Binding a nanobody to a bacterial cupin

The site on this cupin from Pseudomonadota is mostly beta strand, with greasy side chains lying among acidic ones. A binder has to cover the nonpolar surface while finding partners for the polar groups it takes out of water. No affinity measurements back what follows; structures and outcomes alike are computed.

Target sequence: MLLPHITTDEHGHSLLGEVDLNMEPLGGFGGRDATYFRRIQAATQDVEYWRIGHALPGHFVDFAPTGASTFFAVFSGQMHMTVSNGESVQLARGDMMLAQDIAGQGHMTRFIGQEPCTYLMITMPGGFK

Starting nanobody: QVQLQESGGGLVQTGGSLRLSCKASGRTSSIYNIAWSRQAPGKQREFVASIYFRTNIMYYSGSVKGRFTVSRDNAKETVYLQMNDLKPEDSAVYYCAATDEEVSRGQIDYFAYWGRGTQVTVSS

A model of the two together, with the target as the first chain:
């Protein structure tokens, strides 16, 4: 499962790429059809804290680093993130991404569309495993 | 197994708009990702935008600076590229490409299915 991924290069510029969550089967028992088995991320992540964000359309967060590895999940609305070279990614309901632009210029976020954006932020002090 | 056909190219003046379409046919339920790229004469092919079918995550190159929007219509099996505020440097042949495997947007050369392209020409 590939997600949007923001990192920092050797010059302090943010980069937009992708990261694989490395999903693996989480076993089913009792002779169920294989179409019912679940998948789970192979690695366990250490969480410092999480918060719910809520932003109105048109809200803007200028370029800033995250300070720590941060996972985002969007519940509603739309989030548009731009990195140092002007590349961007747009996330909507059900989308997830990993921000690891801990230092340097960081990224810019714009909340777009017509609906408020409600999202989850999870801070991971040990990074992404 | 998947066929792609671009349409909607043409001649437009600077500041104008066009909407490109990428019509998919064949085994379209297997599509993982569709991406737009472009190539001007004498230049390397350049990523423009992409949309992931399972998540609807959309990526854009810095060269389009929020002027372009990718979208899809599942009922019509079509991906669109809305191009606004067009500039002469946007003149190119625009291609759509698809993969039925989990291939990163940064690896577009590994996409298995390609359209024939549609010409966009932006005049001063």
């Amino acid at each position: 499962m590939l997600l949007p991924h923001i990192t920092t290069d050797e010059h302090g510029h943010s980069l937009l790429g992708e990261v694989d969550l490395n999903m693996e089967p989480l076993g089913g028992f009792g002779g169920r059809d294989a179409t019912y088995f679940r998948r789970i991320q192979a690695a366990t992540q250490d969480v410092e804290y999480w918060r719910i964000g809520h932003a109105l359309p048109g809200h803007f967060v200028d370029f800033a680093p995250t300070g720590a590895s941060t996972f985002f999940a969007v519940f509603s609305g739309q989030m548009h993130m731009t990195v140092s070279n002007g590349e961007s990614v747009q996330l909507a309901r059900g989308d997830m991404m990993l921000a690891q632009d801990i230092a340097g210029q960081g990224h810019m976020t714009r909340f777009i569309g017509q609906e408020p954006c409600t999202y989850l932020m999870i801070t991971m002090p040990g990074g992404f495993k | 197994q998947v066929q792609l056909q671009e349409s909607g190219g043409g001649l437009v003046q600077t500041g104008g708009s066009l909407r490109l379409s990428c019509k998919a046919s064949g085994r379209t339920s297997s599509i993982y990702n569709i991406a737009w790229s472009r190539q001007a004469p004498g230049k390397q092919r350049e990523f423009v935008a992409s949309i992931y079918f399972r998540t609807n995550i959309m990526y854009y190159s810095g060269s389009v600076k929020g002027r372009f929007t990718v979208s899809r219509d599942n009922a019509k099996e079509t991906v669109y590229l809305q191009m606004n505020d067009l500039k002469p440097e946007d003149s190119a042949v625009y291609y759509c490409a698809a993969t039925d495997e989990e291939v990163s947007r940064g690896q577009i050369d590994y996409f298995a299915y390609w359209g024939r392209g549609t010409q966009v020409t932006v005049s001063s």

Numbering is sequential along each chain, with no antibody scheme applied. Substitutions are always in the binder, and each mutant is built from and compared with the incumbent, the best design so far.

1. R105 in CDR3 forms a salt bridge with target E87 and hydrogen bonds with target L16 and E18. True or false: R105->V boosts affinity. Prediction: false; affinity drops sharply. No reliable binding mode emerges. Valine is short and uncharged, so it probably leaves this acidic patch without a partner.

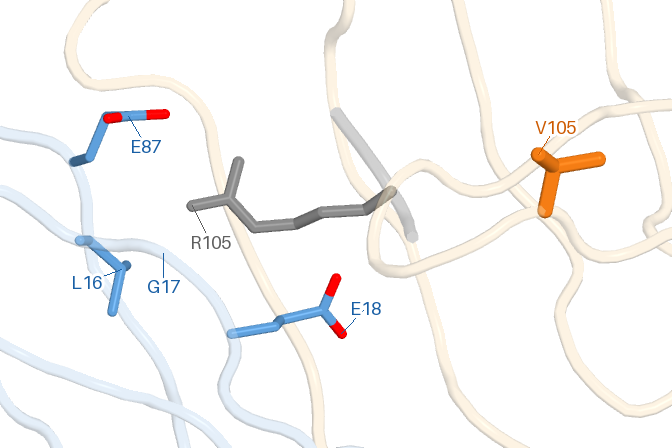
R105->V overlaid on the incumbent's pose near target L16, E18 and E87, with the old side chain gray, the new one orange and target residues blue. Only one of the repeated predictions is pictured each time, with dashes for its possible hydrogen bonds; some don't hold up in repeat predictions, and the text doesn't count them.

2. In CDR2, T55 grazes target D95, while M58 lies against target Q90 and pairs with it backbone to backbone. If we make T55->K and M58->L, do we lose affinity? Prediction: yes, a great deal. The model cannot place this mutant with confidence, and neither substitution can be blamed separately.

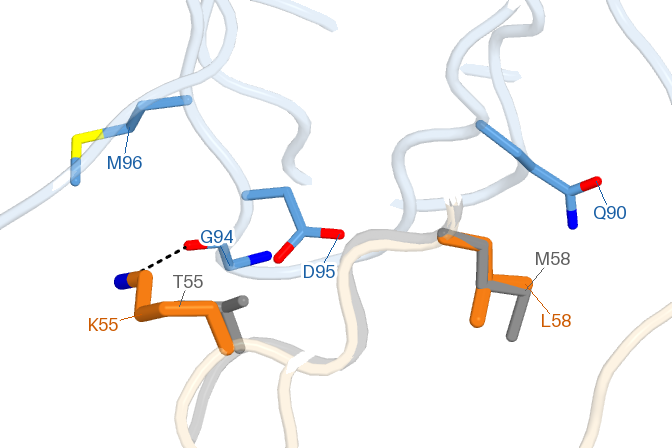
T55->K and M58->L with target Q90 and D95.

3. Y59 in CDR2 rests on target P4, L16, E18 and V89 and hydrogen-bonds to E18. Does Y59->F favour binding or disfavour it? Prediction: it strongly disfavours it, leaving the pose uncertain. Only the hydroxyl is removed, which suggests that a ring covering this carboxylate must also offer it a hydrogen bond.

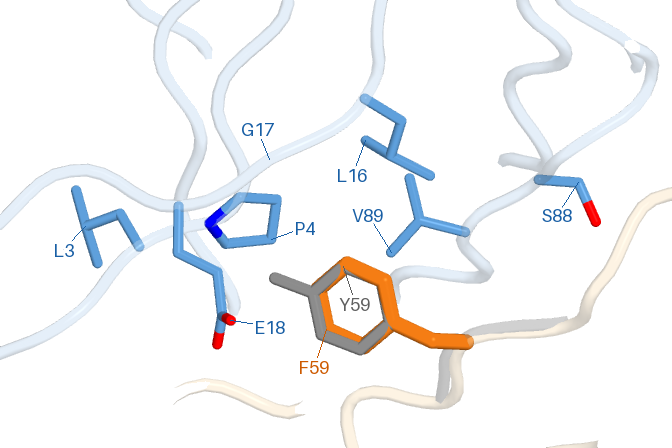
Y59->F among target P4, L16, E18 and V89.

4. Y110 in CDR3 makes no lasting contact with the target. Could Y110->K weaken the interaction? Prediction: unlikely; it should strengthen it, and this mutant becomes the incumbent. K110 makes no lasting contact either. Extra positive charge may suit an acidic site, but the contacts offer no explanation.

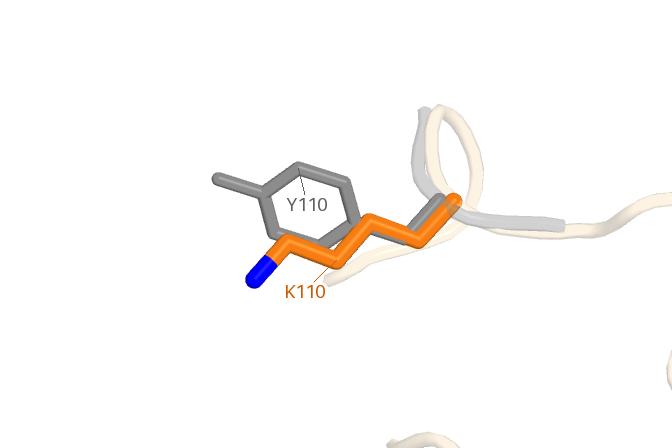
Y110->K, with no target residue near enough to draw.

5. T55 brushes target D95, and I57 in CDR2 nestles against target P4, L91 and D95. What is the net effect of T55->S with I57->Q? Prediction: a large loss in binding, with no dependable pose. A polar amide on a largely greasy patch is the likelier culprit, though the pair does not isolate it.

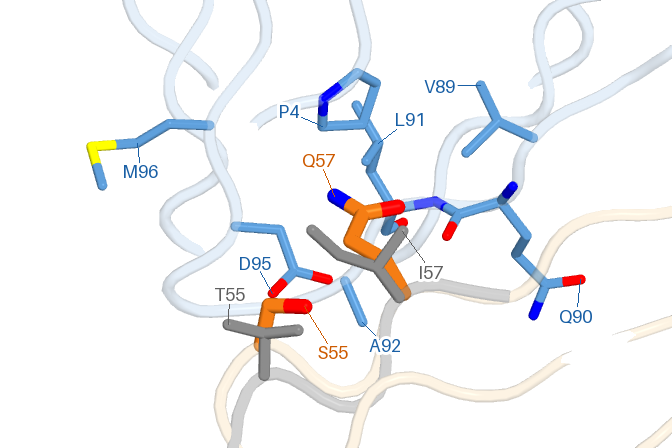
T55->S and I57->Q overlaid on the incumbent's pose near target P4, L91 and D95.

6. M58 touches target Q90 and shares a backbone hydrogen bond with it. True or false: M58->K boosts affinity. Prediction: true; affinity rises, giving a new incumbent. K58 keeps the backbone bond but sheds the packing, and binder N56 gains a hydrogen bond to the backbone of target R93. That bond may account for the gain, and a flexible, water-friendly lysine evidently fits here.

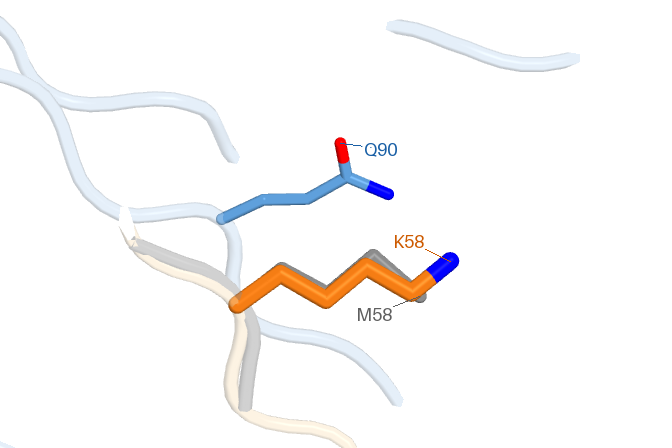
M58->K beside target Q90.

7. E102 in CDR3 contacts target M1 and L2, bonding to the M1 backbone, but sits near the like charge of target D20. R105 engages target L16, E18 and E87. If we make E102->S and R105->K, do we lose affinity? Prediction: yes, affinity falls, though a pose survives. S102 retains only the L2 contact. K105 keeps the E87 salt bridge and its backbone bond to E18, but now merely leans on L16. The two lost hydrogen bonds probably outweigh any relief from repulsion.

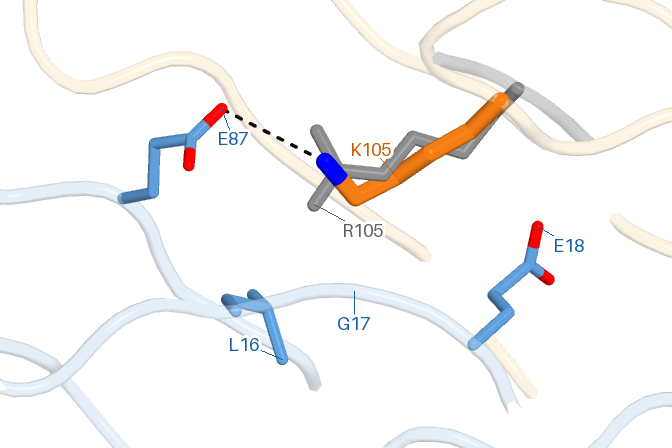
R105->K with target L16, E18 and E87.

8. Y32 in CDR1 skims target L2, and Y59 covers target P4, L16, E18 and V89. Does Y32->K with Y59->E favour binding or disfavour it? Prediction: it heavily disfavours it, and no convincing complex forms. Glutamate would give up the ring and set a negative charge beside E18, a plausible cause, although K32 may contribute.

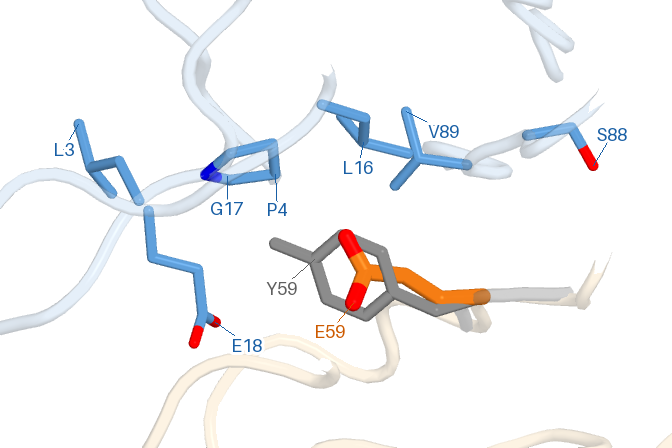
Y59->E overlaid on the incumbent's pose near target P4, L16, E18 and V89.

9. Y32 only just reaches target L2, while E102 contacts L2 and bonds to the backbone of target M1. Could Y32->F with E102->D weaken the interaction? Prediction: yes, it likely weakens it greatly. F32 has no stable contact, and D102 keeps L2 but loses M1. Aspartate may be one carbon too short, but the substitutions cannot be separated.

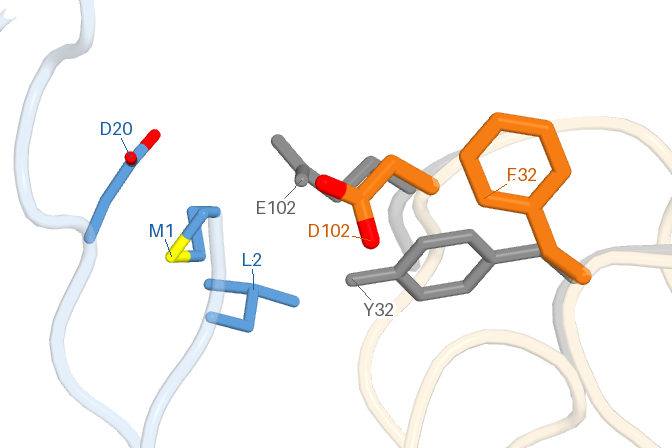
Y32->F and E102->D with target M1, L2 and D20.

10. K58 pairs with the backbone of target Q90, and E102 meets target M1 and L2. What is the net effect of K58->P with E102->D? Prediction: a severe loss in binding, with the pose unresolved. Proline lacks a backbone NH and fits strands poorly, so it could break the pairing. The shorter D102 is suspect as well.

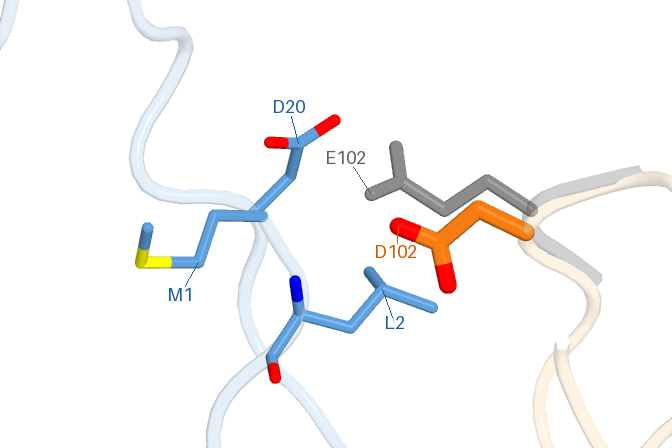
E102->D overlaid on the incumbent's pose near target M1, L2 and D20.

11. Y32 lies at the fringe of target L2. True or false: Y32->I boosts affinity. Prediction: false; affinity goes down. I32 makes no consistent contact, and new packing of binder R105 on target L16 does not compensate. Nonpolar character alone seems insufficient at position 32.

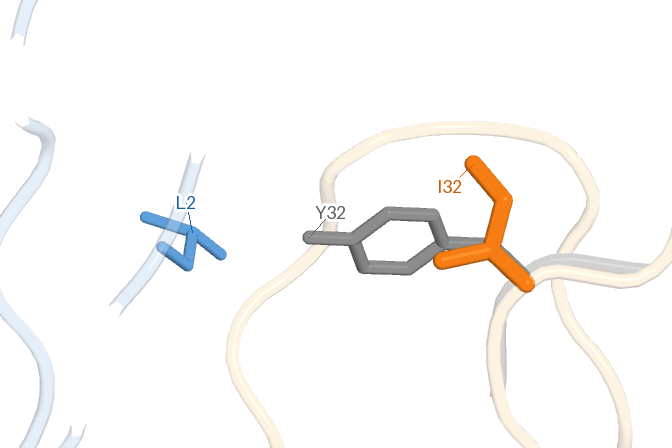
Y32->I near target L2.

12. R105 hydrogen-bonds to target L16 and E18 and pairs its charge with target E87. If we make R105->Y, do we lose affinity? Prediction: yes, affinity falls steeply, and no trustworthy pose remains. As with valine, a positive charge leaves the acidic patch and nothing replaces it, which is the probable cause.

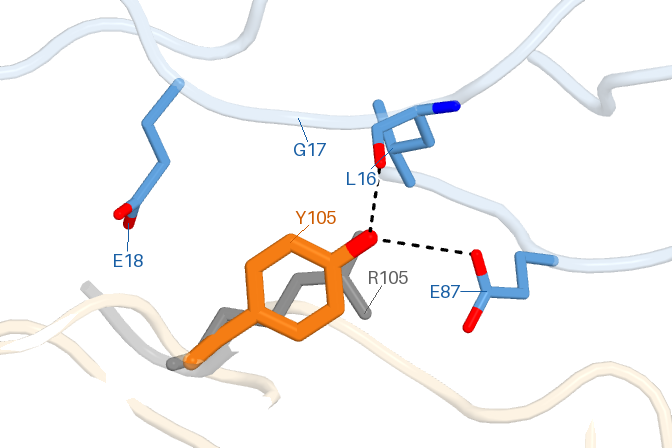
R105->Y with target L16, E18 and E87.

13. Y32 has just a glancing contact with target L2. Does Y32->S favour binding or disfavour it? Prediction: it disfavours it. S32 loses that contact, so a hydroxyl alone is no replacement either. The full tyrosine may help support the neighbouring loops, since so faint a contact explains little.

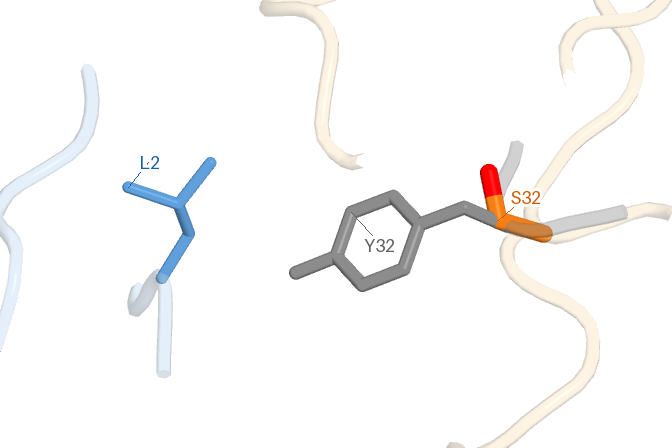
Y32->S near target L2.

14. I57 sits against target P4, L91 and D95, and its backbone bonds to D95. Could I57->M weaken the interaction? Prediction: yes, it likely weakens it a lot. M57 keeps every one of those contacts, so they do not account for the loss. Perhaps branched isoleucine holds the strand in shape better than unbranched methionine or glutamine.

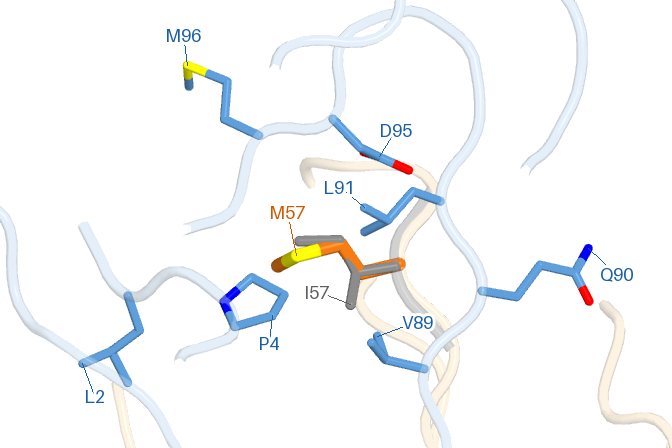
I57->M among target P4, L91 and D95.

15. Y52 in CDR2 touches and hydrogen-bonds to target E18, and K58 pairs with target Q90. What is the net effect of Y52->W with K58->Y? Prediction: a large loss in binding, without a credible pose. Tryptophan removes a hydroxyl from E18, and tyrosine trades a charge for a rigid ring. Either could be responsible.

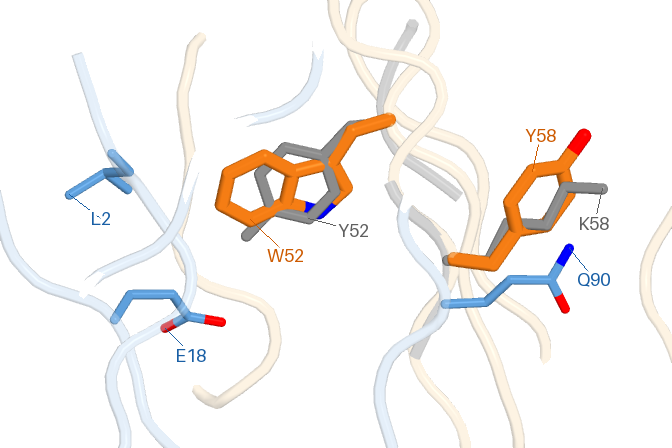
Y52->W and K58->Y with target L2, E18 and Q90.

16. Y52 bonds to target E18, while R105 engages target L16, E18 and E87. True or false: Y52->R with R105->Y boosts affinity. Prediction: true; affinity goes up, and the pair is carried forward. R52 forms a salt bridge with E18, touches target L2 and bonds to its backbone. Y105 gives up the E87 salt bridge but keeps hydrogen bonds to L16 and E18 and lies over target G17 and E18. Binder N56 also meets target A92, and binder E102 is no longer close to target D20. R105->Y alone was very costly in this same incumbent, so R52 appears to rescue it by supplying the positive charge from another loop. Y52->R alone is untested.

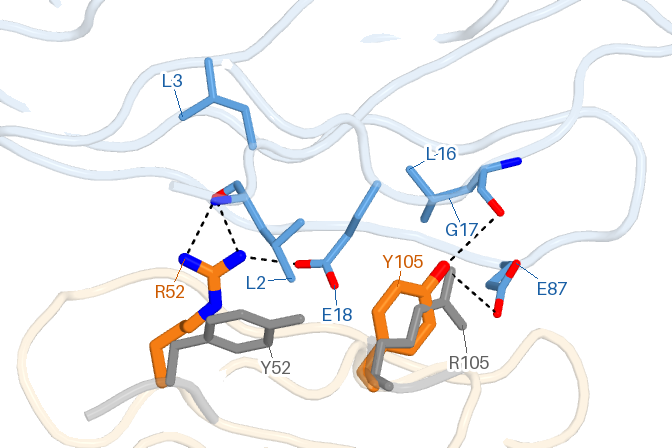
Y52->R and R105->Y with target L2, L16, G17, E18 and E87.

17. F53 in CDR2 has no persistent target contact, and T55 grazes target D95. If we make F53->W and T55->S, do we lose affinity? Prediction: no, we gain it, and this mutant takes over as incumbent. W53 stays clear of the target, S55 still grazes D95, and binder E102 is back near target D20, so the contacts leave the gain unexplained. Serine's acceptability here points further toward I57->Q in mutant 5, although the background differs.

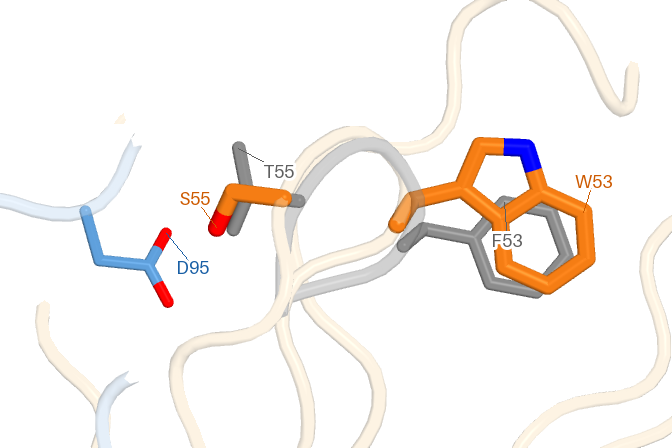
F53->W and T55->S with target D95.

18. Neither D100 nor I108 in CDR3 holds a contact with the target. Does D100->T with I108->L favour binding or disfavour it? Prediction: neither, it seems, and the incumbent stays. The new residues also remain off the interface, which probably explains the indifference.

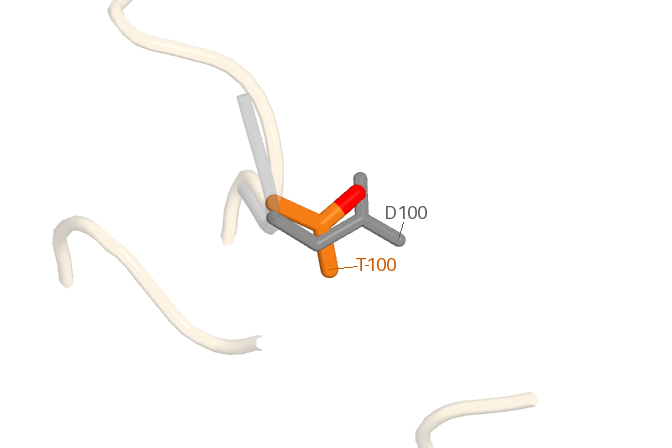
D100->T, with no target residue near enough to draw.

The best design is mutant 17, carrying Y52->R, F53->W, T55->S, M58->K, R105->Y and Y110->K. Its modelled interface is confident, and it is predicted to bind far better than the starting nanobody.

Final nanobody: QVQLQESGGGLVQTGGSLRLSCKASGRTSSIYNIAWSRQAPGKQREFVASIRWRSNIKYYSGSVKGRFTVSRDNAKETVYLQMNDLKPEDSAVYYCAATDEEVSYGQIDKFAYWGRGTQVTVSS

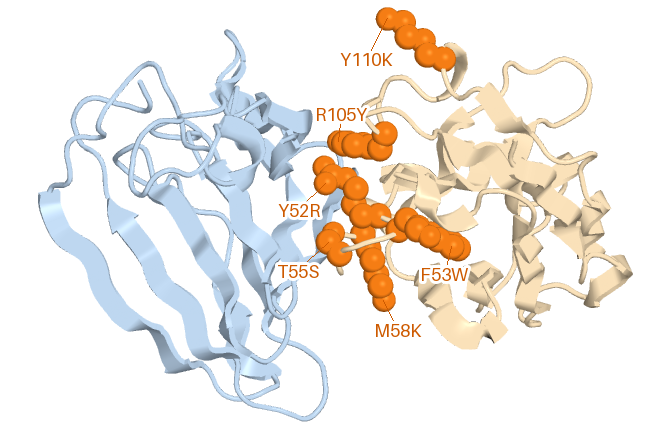
The final complex, with the target pale blue, the binder pale orange and side chains that differ from the start as orange spheres.

For this target, the predictions favour a binder that pairs with the exposed strand and surrounds target E18 with polar partners. Binder K58 and Y60 bond to the backbones of target Q90 and S88, with N56 securing target R93 and D95. Position 57 is best left as isoleucine against target P4 and D95, and position 59 as tyrosine, with its ring on P4, L16 and V89 and its hydroxyl toward E18, which binder S104 also bonds.

The acidic patch appears to need a positive charge, either from binder 105 to target E87 or from binder 52 to target E18. The preferred arrangement is R52 with Y105. Glutamate at 102, reaching target M1, and tyrosine at 32 are worth keeping, while K110 and the W53 and S55 pair help for reasons the contacts do not show.

The predictions argue against removing the charge at 105 without a replacement, stripping the hydroxyl from 59, or using methionine at 57. On the less certain evidence of double mutants, they also discourage a polar residue at 57, proline at 58, an acid at 59 and a shorter side chain at 102.